# Substitutions in a minibinder against fimbrin

The target is the calponin-homology (CH) domain of fimbrin from Schizosaccharomyces pombe.

Target sequence: TLSDSDMVAWANSMAAKGGKGSQIRSFRDPSISTGVFVLDVLHGIKSEYVDYNLVTDGSTEELAIQNARLAISIARKLGAVIFILPEDIVAVRPRLVLHFIGSLMAV

Starting binder sequence: SKEEREKMSRFVMTFIGEMLLQVAKKAEEGKLSMDQIEEQLEQLNNNKFFMKYLPKKLRKRLKKVIKKFKKDKKNQIKIVRDYGEEILKALN

Nothing here is measured: all structures and effects on binding are a model's predictions.

## Step 1: V23F

Problem: What does V23F, in the binder's first helix, do?

Solution: Predicted affinity is about the same, so the starting binder remains the parent sequence. Both valine and phenylalanine rest against target Phe83. Nearby contacts rearrange, with binder Met19 trading target His99 for Val81, but bring no net benefit.

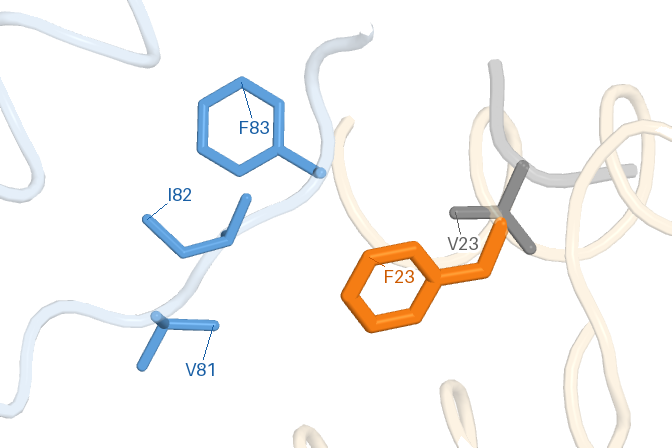
V23F with target Val81, Ile82 and Phe83, showing the old side chain in gray, the new in orange and target residues in blue. Only one of the repeated predictions is pictured each time, with dashes for its possible hydrogen bonds; only those that persist from model to model count as bonds in the text.

## Step 2: K7M

Problem: How does K7M, earlier in that helix, fare?

Solution: It ranks level with the parent sequence and is dropped. Lys7 has no steady partner, whereas methionine reaches target Thr1. A contact at the chain's tip may be too mobile to matter.

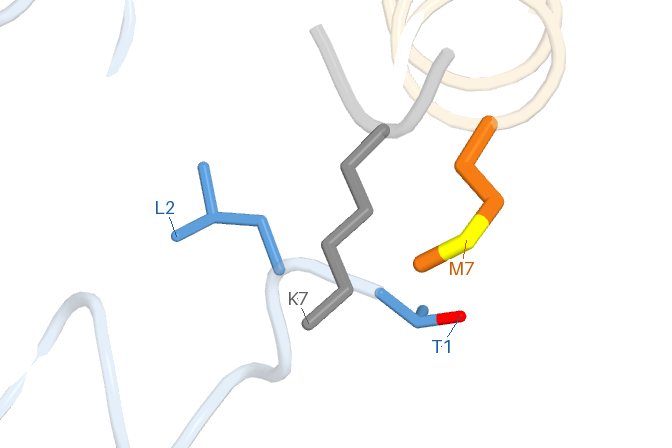
K7M with target Thr1 and Leu2.

## Step 3: F50T

Problem: What follows from F50T in the binder's third helix?

Solution: Predicted affinity decreases, and Phe50 stays. Its ring lies against target Val81 and Ala106, while the threonine variant cannot be placed reliably. A small, polar side chain probably covers this nonpolar patch poorly.

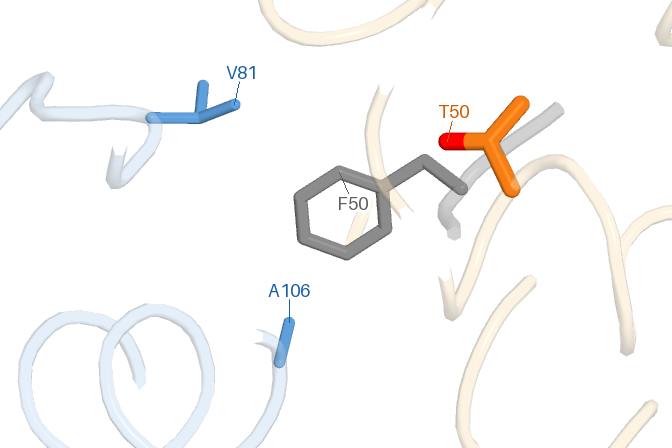
F50T with target Val81 and Ala106.

## Step 4: K31I

Problem: Does K31I, in a binder loop, change the ranking?

Solution: Hardly at all, so Lys31 remains. Lysine leans on target Leu85, which isoleucine only grazes. Binder Leu32 now meets that leucine, perhaps compensating.

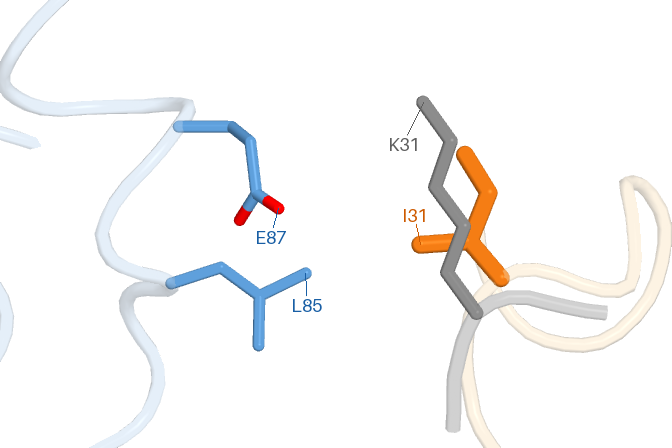
K31I with target Leu85 and Glu87.

## Step 5: V23M

Problem: V23M gives the binder's first helix a longer, flexible side chain. What happens?

Solution: Predicted affinity is essentially unchanged, and valine stays. Methionine keeps the contact with target Phe83, while binder Gln40 shifts its packing from there to target Ile82 and binder Asn47 leaves target Val81. The extra length apparently adds little.

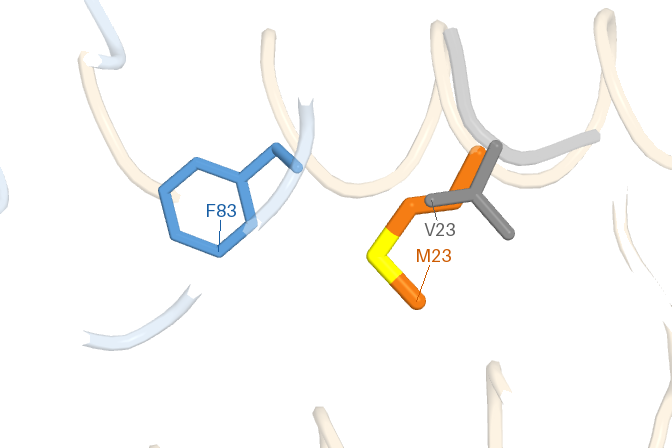
V23M with target Phe83.

## Step 6: F49D

Problem: How does F49D, in the binder's third helix, rank?

Solution: It ranks far worse and is discarded. Phe49 covers target Ala106, but aspartate yields no dependable bound arrangement. The likely cost is losing nonpolar surface and bringing a charge beside a methyl group.

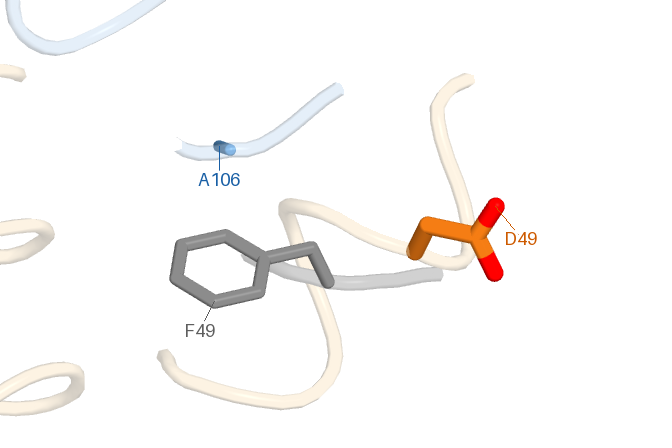
F49D with target Ala106.

## Step 7: M19R

Problem: What is the effect of M19R in the binder's first helix?

Solution: Predicted affinity is much lower, so Met19 is retained. Methionine fits against target Phe83 and His99, whereas the arginine variant's placement is uncertain. This space probably cannot accommodate a larger, charged group that needs hydration.

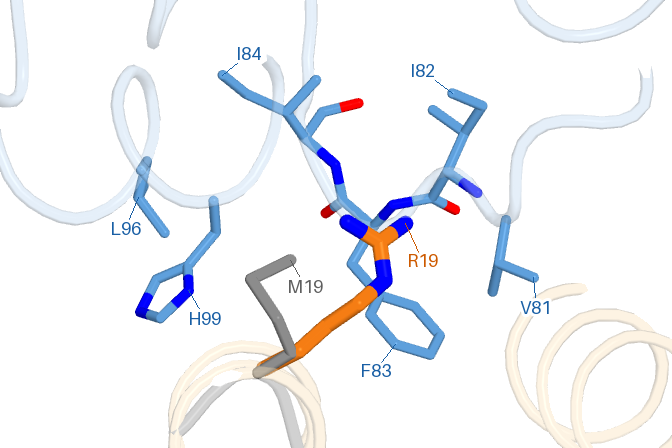
M19R laid onto the parent sequence's pose, with target Val81, Ile82, Phe83, Ile84, Leu96 and His99.

## Step 8: F49W

Problem: F49W enlarges a ring in the binder's third helix. What results?

Solution: The ranking holds roughly steady, and Phe49 stays. Tryptophan likewise covers target Ala106; elsewhere, binder Leu32 and Gln40 gain packing against target Leu85 and Ile82, respectively. Alongside F49D, this suggests that nonpolar character matters more here than exact size.

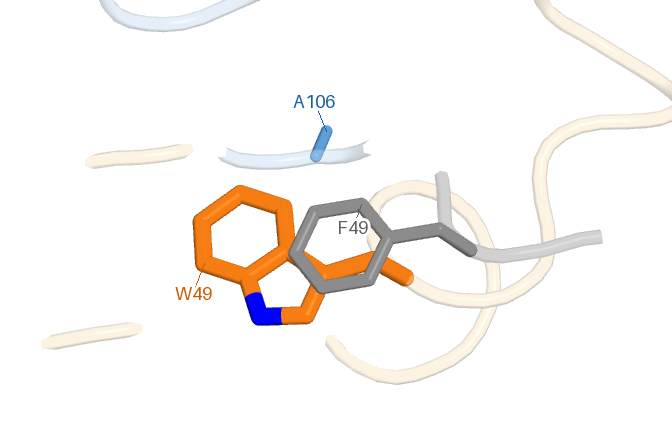
F49W with target Ala106.

## Step 9: K26A

Problem: What does K26A do in the binder's first helix?

Solution: Predicted affinity is lower, so lysine stays. Lys26 touches target Leu85 and forms a salt bridge with target Asp88, despite the like charge of target Arg93 nearby. With alanine, the model finds no convincing complex. The bridge and packing seem to outweigh the repulsion.

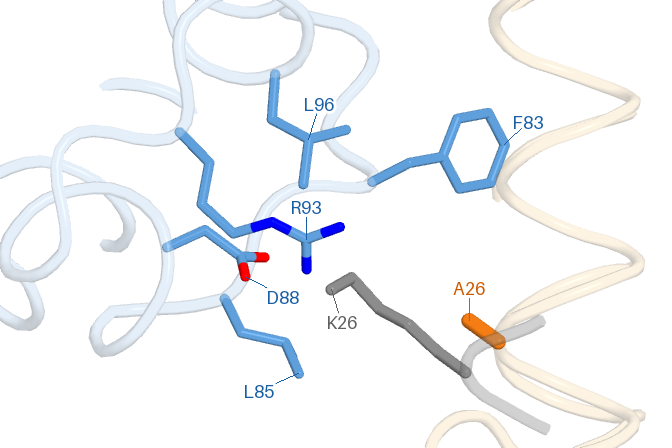
K26A with target Phe83, Leu85, Asp88, Arg93 and Leu96.

## Step 10: Q36Y

Problem: How does Q36Y, in the binder's second helix, fare?

Solution: Predicted affinity increases greatly, and this variant becomes the parent sequence. Gln36 makes no lasting target contact. Tyrosine lies against target Arg76 and hydrogen-bonds to the backbone of target Ile82, plausibly anchoring the helix through both ring and hydroxyl.

Binder Leu32 and Leu44 also gain target Leu85 and Val81, respectively. Meanwhile, binder Phe15 leaves target Ser103, and target His99 loses its hydrogen bond with binder Glu18 and its packing with binder Met19.

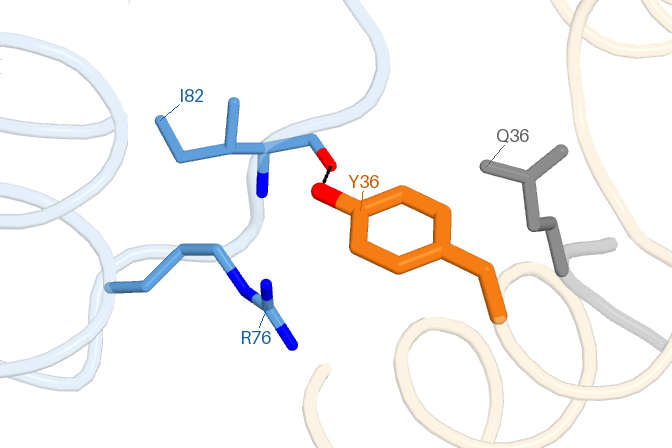
Q36Y with target Arg76 and Ile82.

## Step 11: V23L

Problem: With Tyr36 in the binder, what does V23L do?

Solution: The variant ranks far worse and is dropped. Leucine touches target Phe83 as valine does, and binder Glu18 regains its hydrogen bond to target His99, so the contacts do not explain the result. Size alone cannot either, since phenylalanine and methionine are tolerated in the starting binder. Leucine's shape or the changed parent sequence may matter.

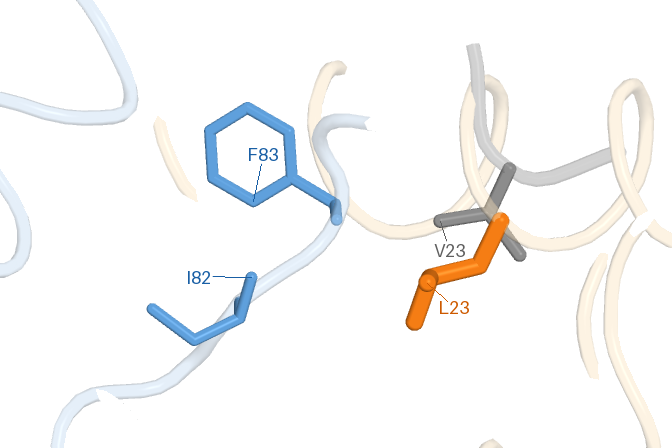
V23L with target Ile82 and Phe83.

## Step 12: F15T

Problem: What follows from F15T in the binder's first helix?

Solution: Predicted affinity decreases sharply, and the substitution is rejected. Phe15 spans target Leu98, His99 and Gly102; threonine touches only the histidine, hydrogen-bonding to it. Lost nonpolar coverage probably outweighs that bond and the contacts gained by binder Glu18, Met19 and Asn47.

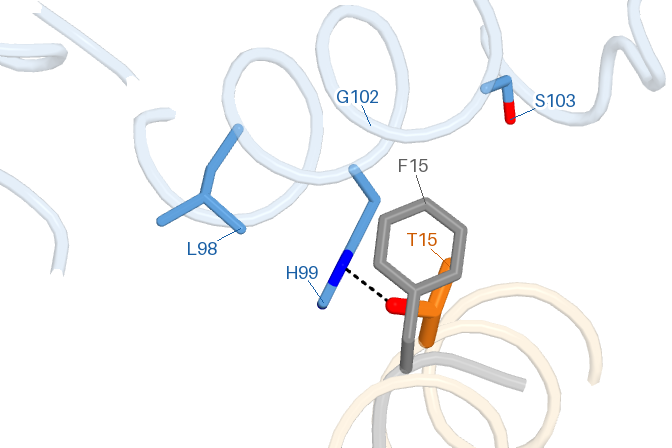
F15T with target Leu98, His99, Gly102 and Ser103.

## Step 13: K31Y

Problem: K31Y puts a ring in the binder's loop. How does it rank?

Solution: It ranks worse, so Lys31 stays. Tyrosine keeps the contact with target Leu85, but binder Leu32 loses its own, while binder Asn47 gains a hydrogen bond to the backbone of target Ala106. The ring may displace its neighbor in a way that the smaller isoleucine does not.

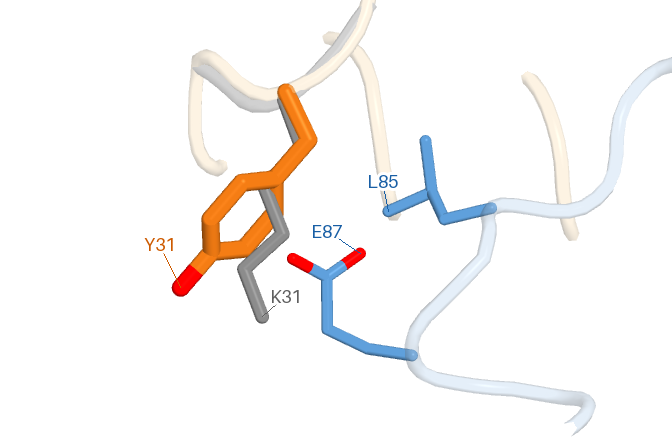
K31Y with target Leu85 and Glu87.

## Step 14: F15L

Problem: What is the effect of F15L in the binder's first helix?

Solution: Predicted affinity is higher, and Leu15 joins Tyr36 in the parent sequence. Leucine gives up target Leu98 but still covers target His99 and Gly102. Binder Glu18 regains its hydrogen bond to that histidine, and binder Met19 its packing. Threonine restores these too, so leucine's advantage probably lies in making room while remaining nonpolar.

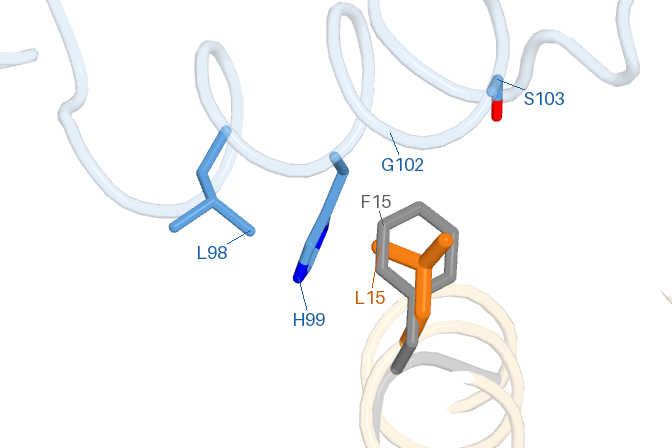
F15L with target Leu98, His99, Gly102 and Ser103.

## Step 15: M19Y

Problem: How does M19Y, one turn further along the binder, fare?

Solution: Predicted affinity is far lower, and methionine stays. Met19 rests on target His99, while the tyrosine variant has no trustworthy docking position. Together with M19R, this suggests a snug site that resists bulkier, more polar side chains.

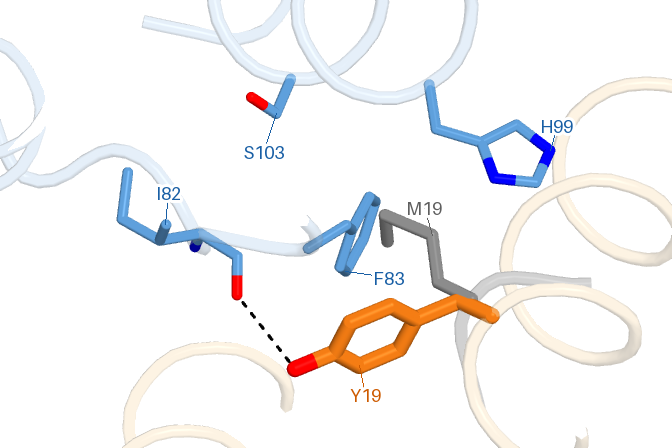
M19Y with target Ile82, Phe83, His99 and Ser103.

## Step 16: V23A

Problem: V23A trims a side chain in the binder's first helix. What happens?

Solution: Predicted affinity increases, and Ala23 enters the parent sequence. Like valine, alanine touches target Phe83, which now also meets binder Lys26 and Leu32. Binder Met19 gains target Val81. The smaller residue may let its neighbors settle closer, although the larger variants show no simple trend with size.

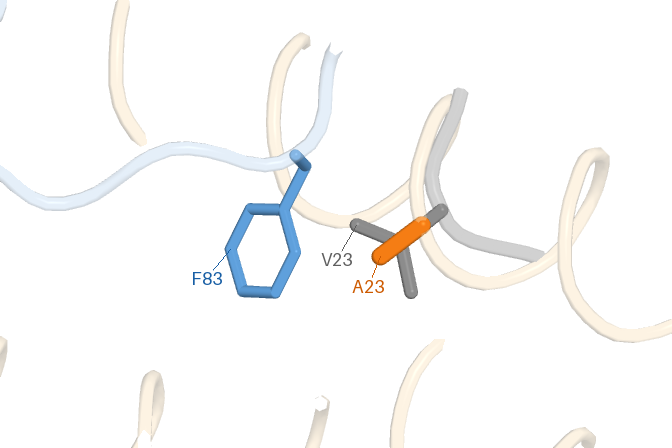
V23A with target Phe83.

## Step 17: N47I

Problem: What does N47I do in the loop before the binder's third helix?

Solution: It ranks about the same, and Asn47 remains. Isoleucine exchanges a hydrogen bond to the backbone of target Ala106 for packing against that residue and target Val81. Binder Arg10 and Gln40 gain contacts, but binder Phe50 loses target Val81 and binder Lys26 loses target Phe83. The changes appear to cancel.

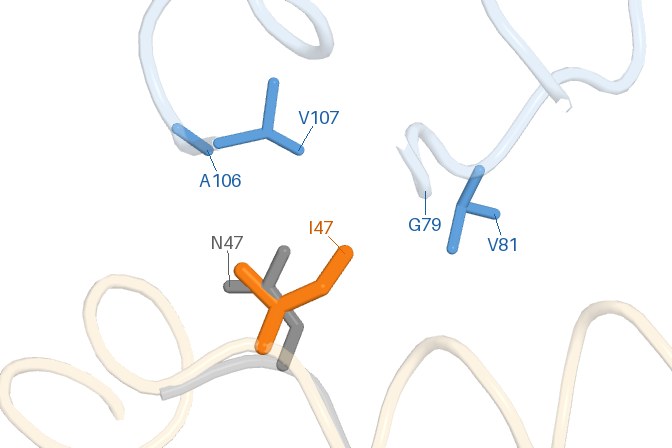
N47I with target Gly79, Val81, Ala106 and Val107.

## The design with F15L, V23A and Q36Y

The best design overall carries these three substitutions and ranks far better than the starting binder.

Final binder sequence: SKEEREKMSRFVMTLIGEMLLQAAKKAEEGKLSMDYIEEQLEQLNNNKFFMKYLPKKLRKRLKKVIKKFKKDKKNQIKIVRDYGEEILKALN

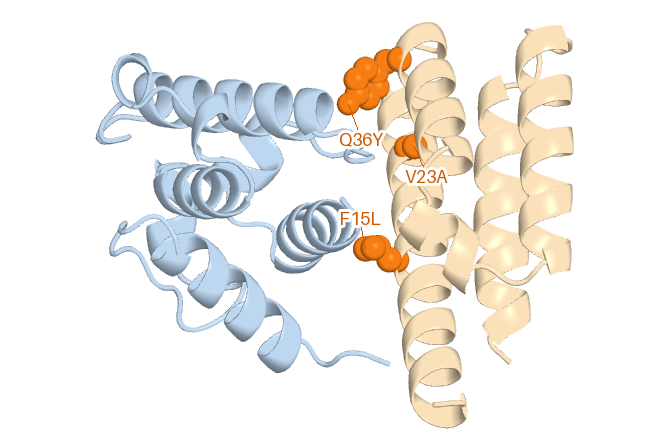
The final complex, with the target pale blue, the binder pale orange and the side chains from F15L, V23A and Q36Y as orange spheres.

## What this target wants from a binder

The predictions favor nonpolar coverage of the target's Val81 to Leu85 loop and its helical surface from His99 to Ala106, supported by polar anchors. The largest predicted gain comes from tyrosine at binder position 36, which reaches target Arg76 and the target backbone at Ile82. Binder Lys26 supplies a positive partner for target Asp88.

Along the binder's first helix, the model prefers medium-sized, nonpolar leucine at 15, flexible methionine at 19 and small alanine at 23. In the third helix, it favors an aromatic ring at 49 and phenylalanine at 50.

The predictions argue against threonine at binder positions 15 or 50, arginine or tyrosine at 19, alanine at 26 and aspartate at 49. With binder Tyr36 present, they also disfavor leucine at 23 and tyrosine at 31, even though both keep their target contact.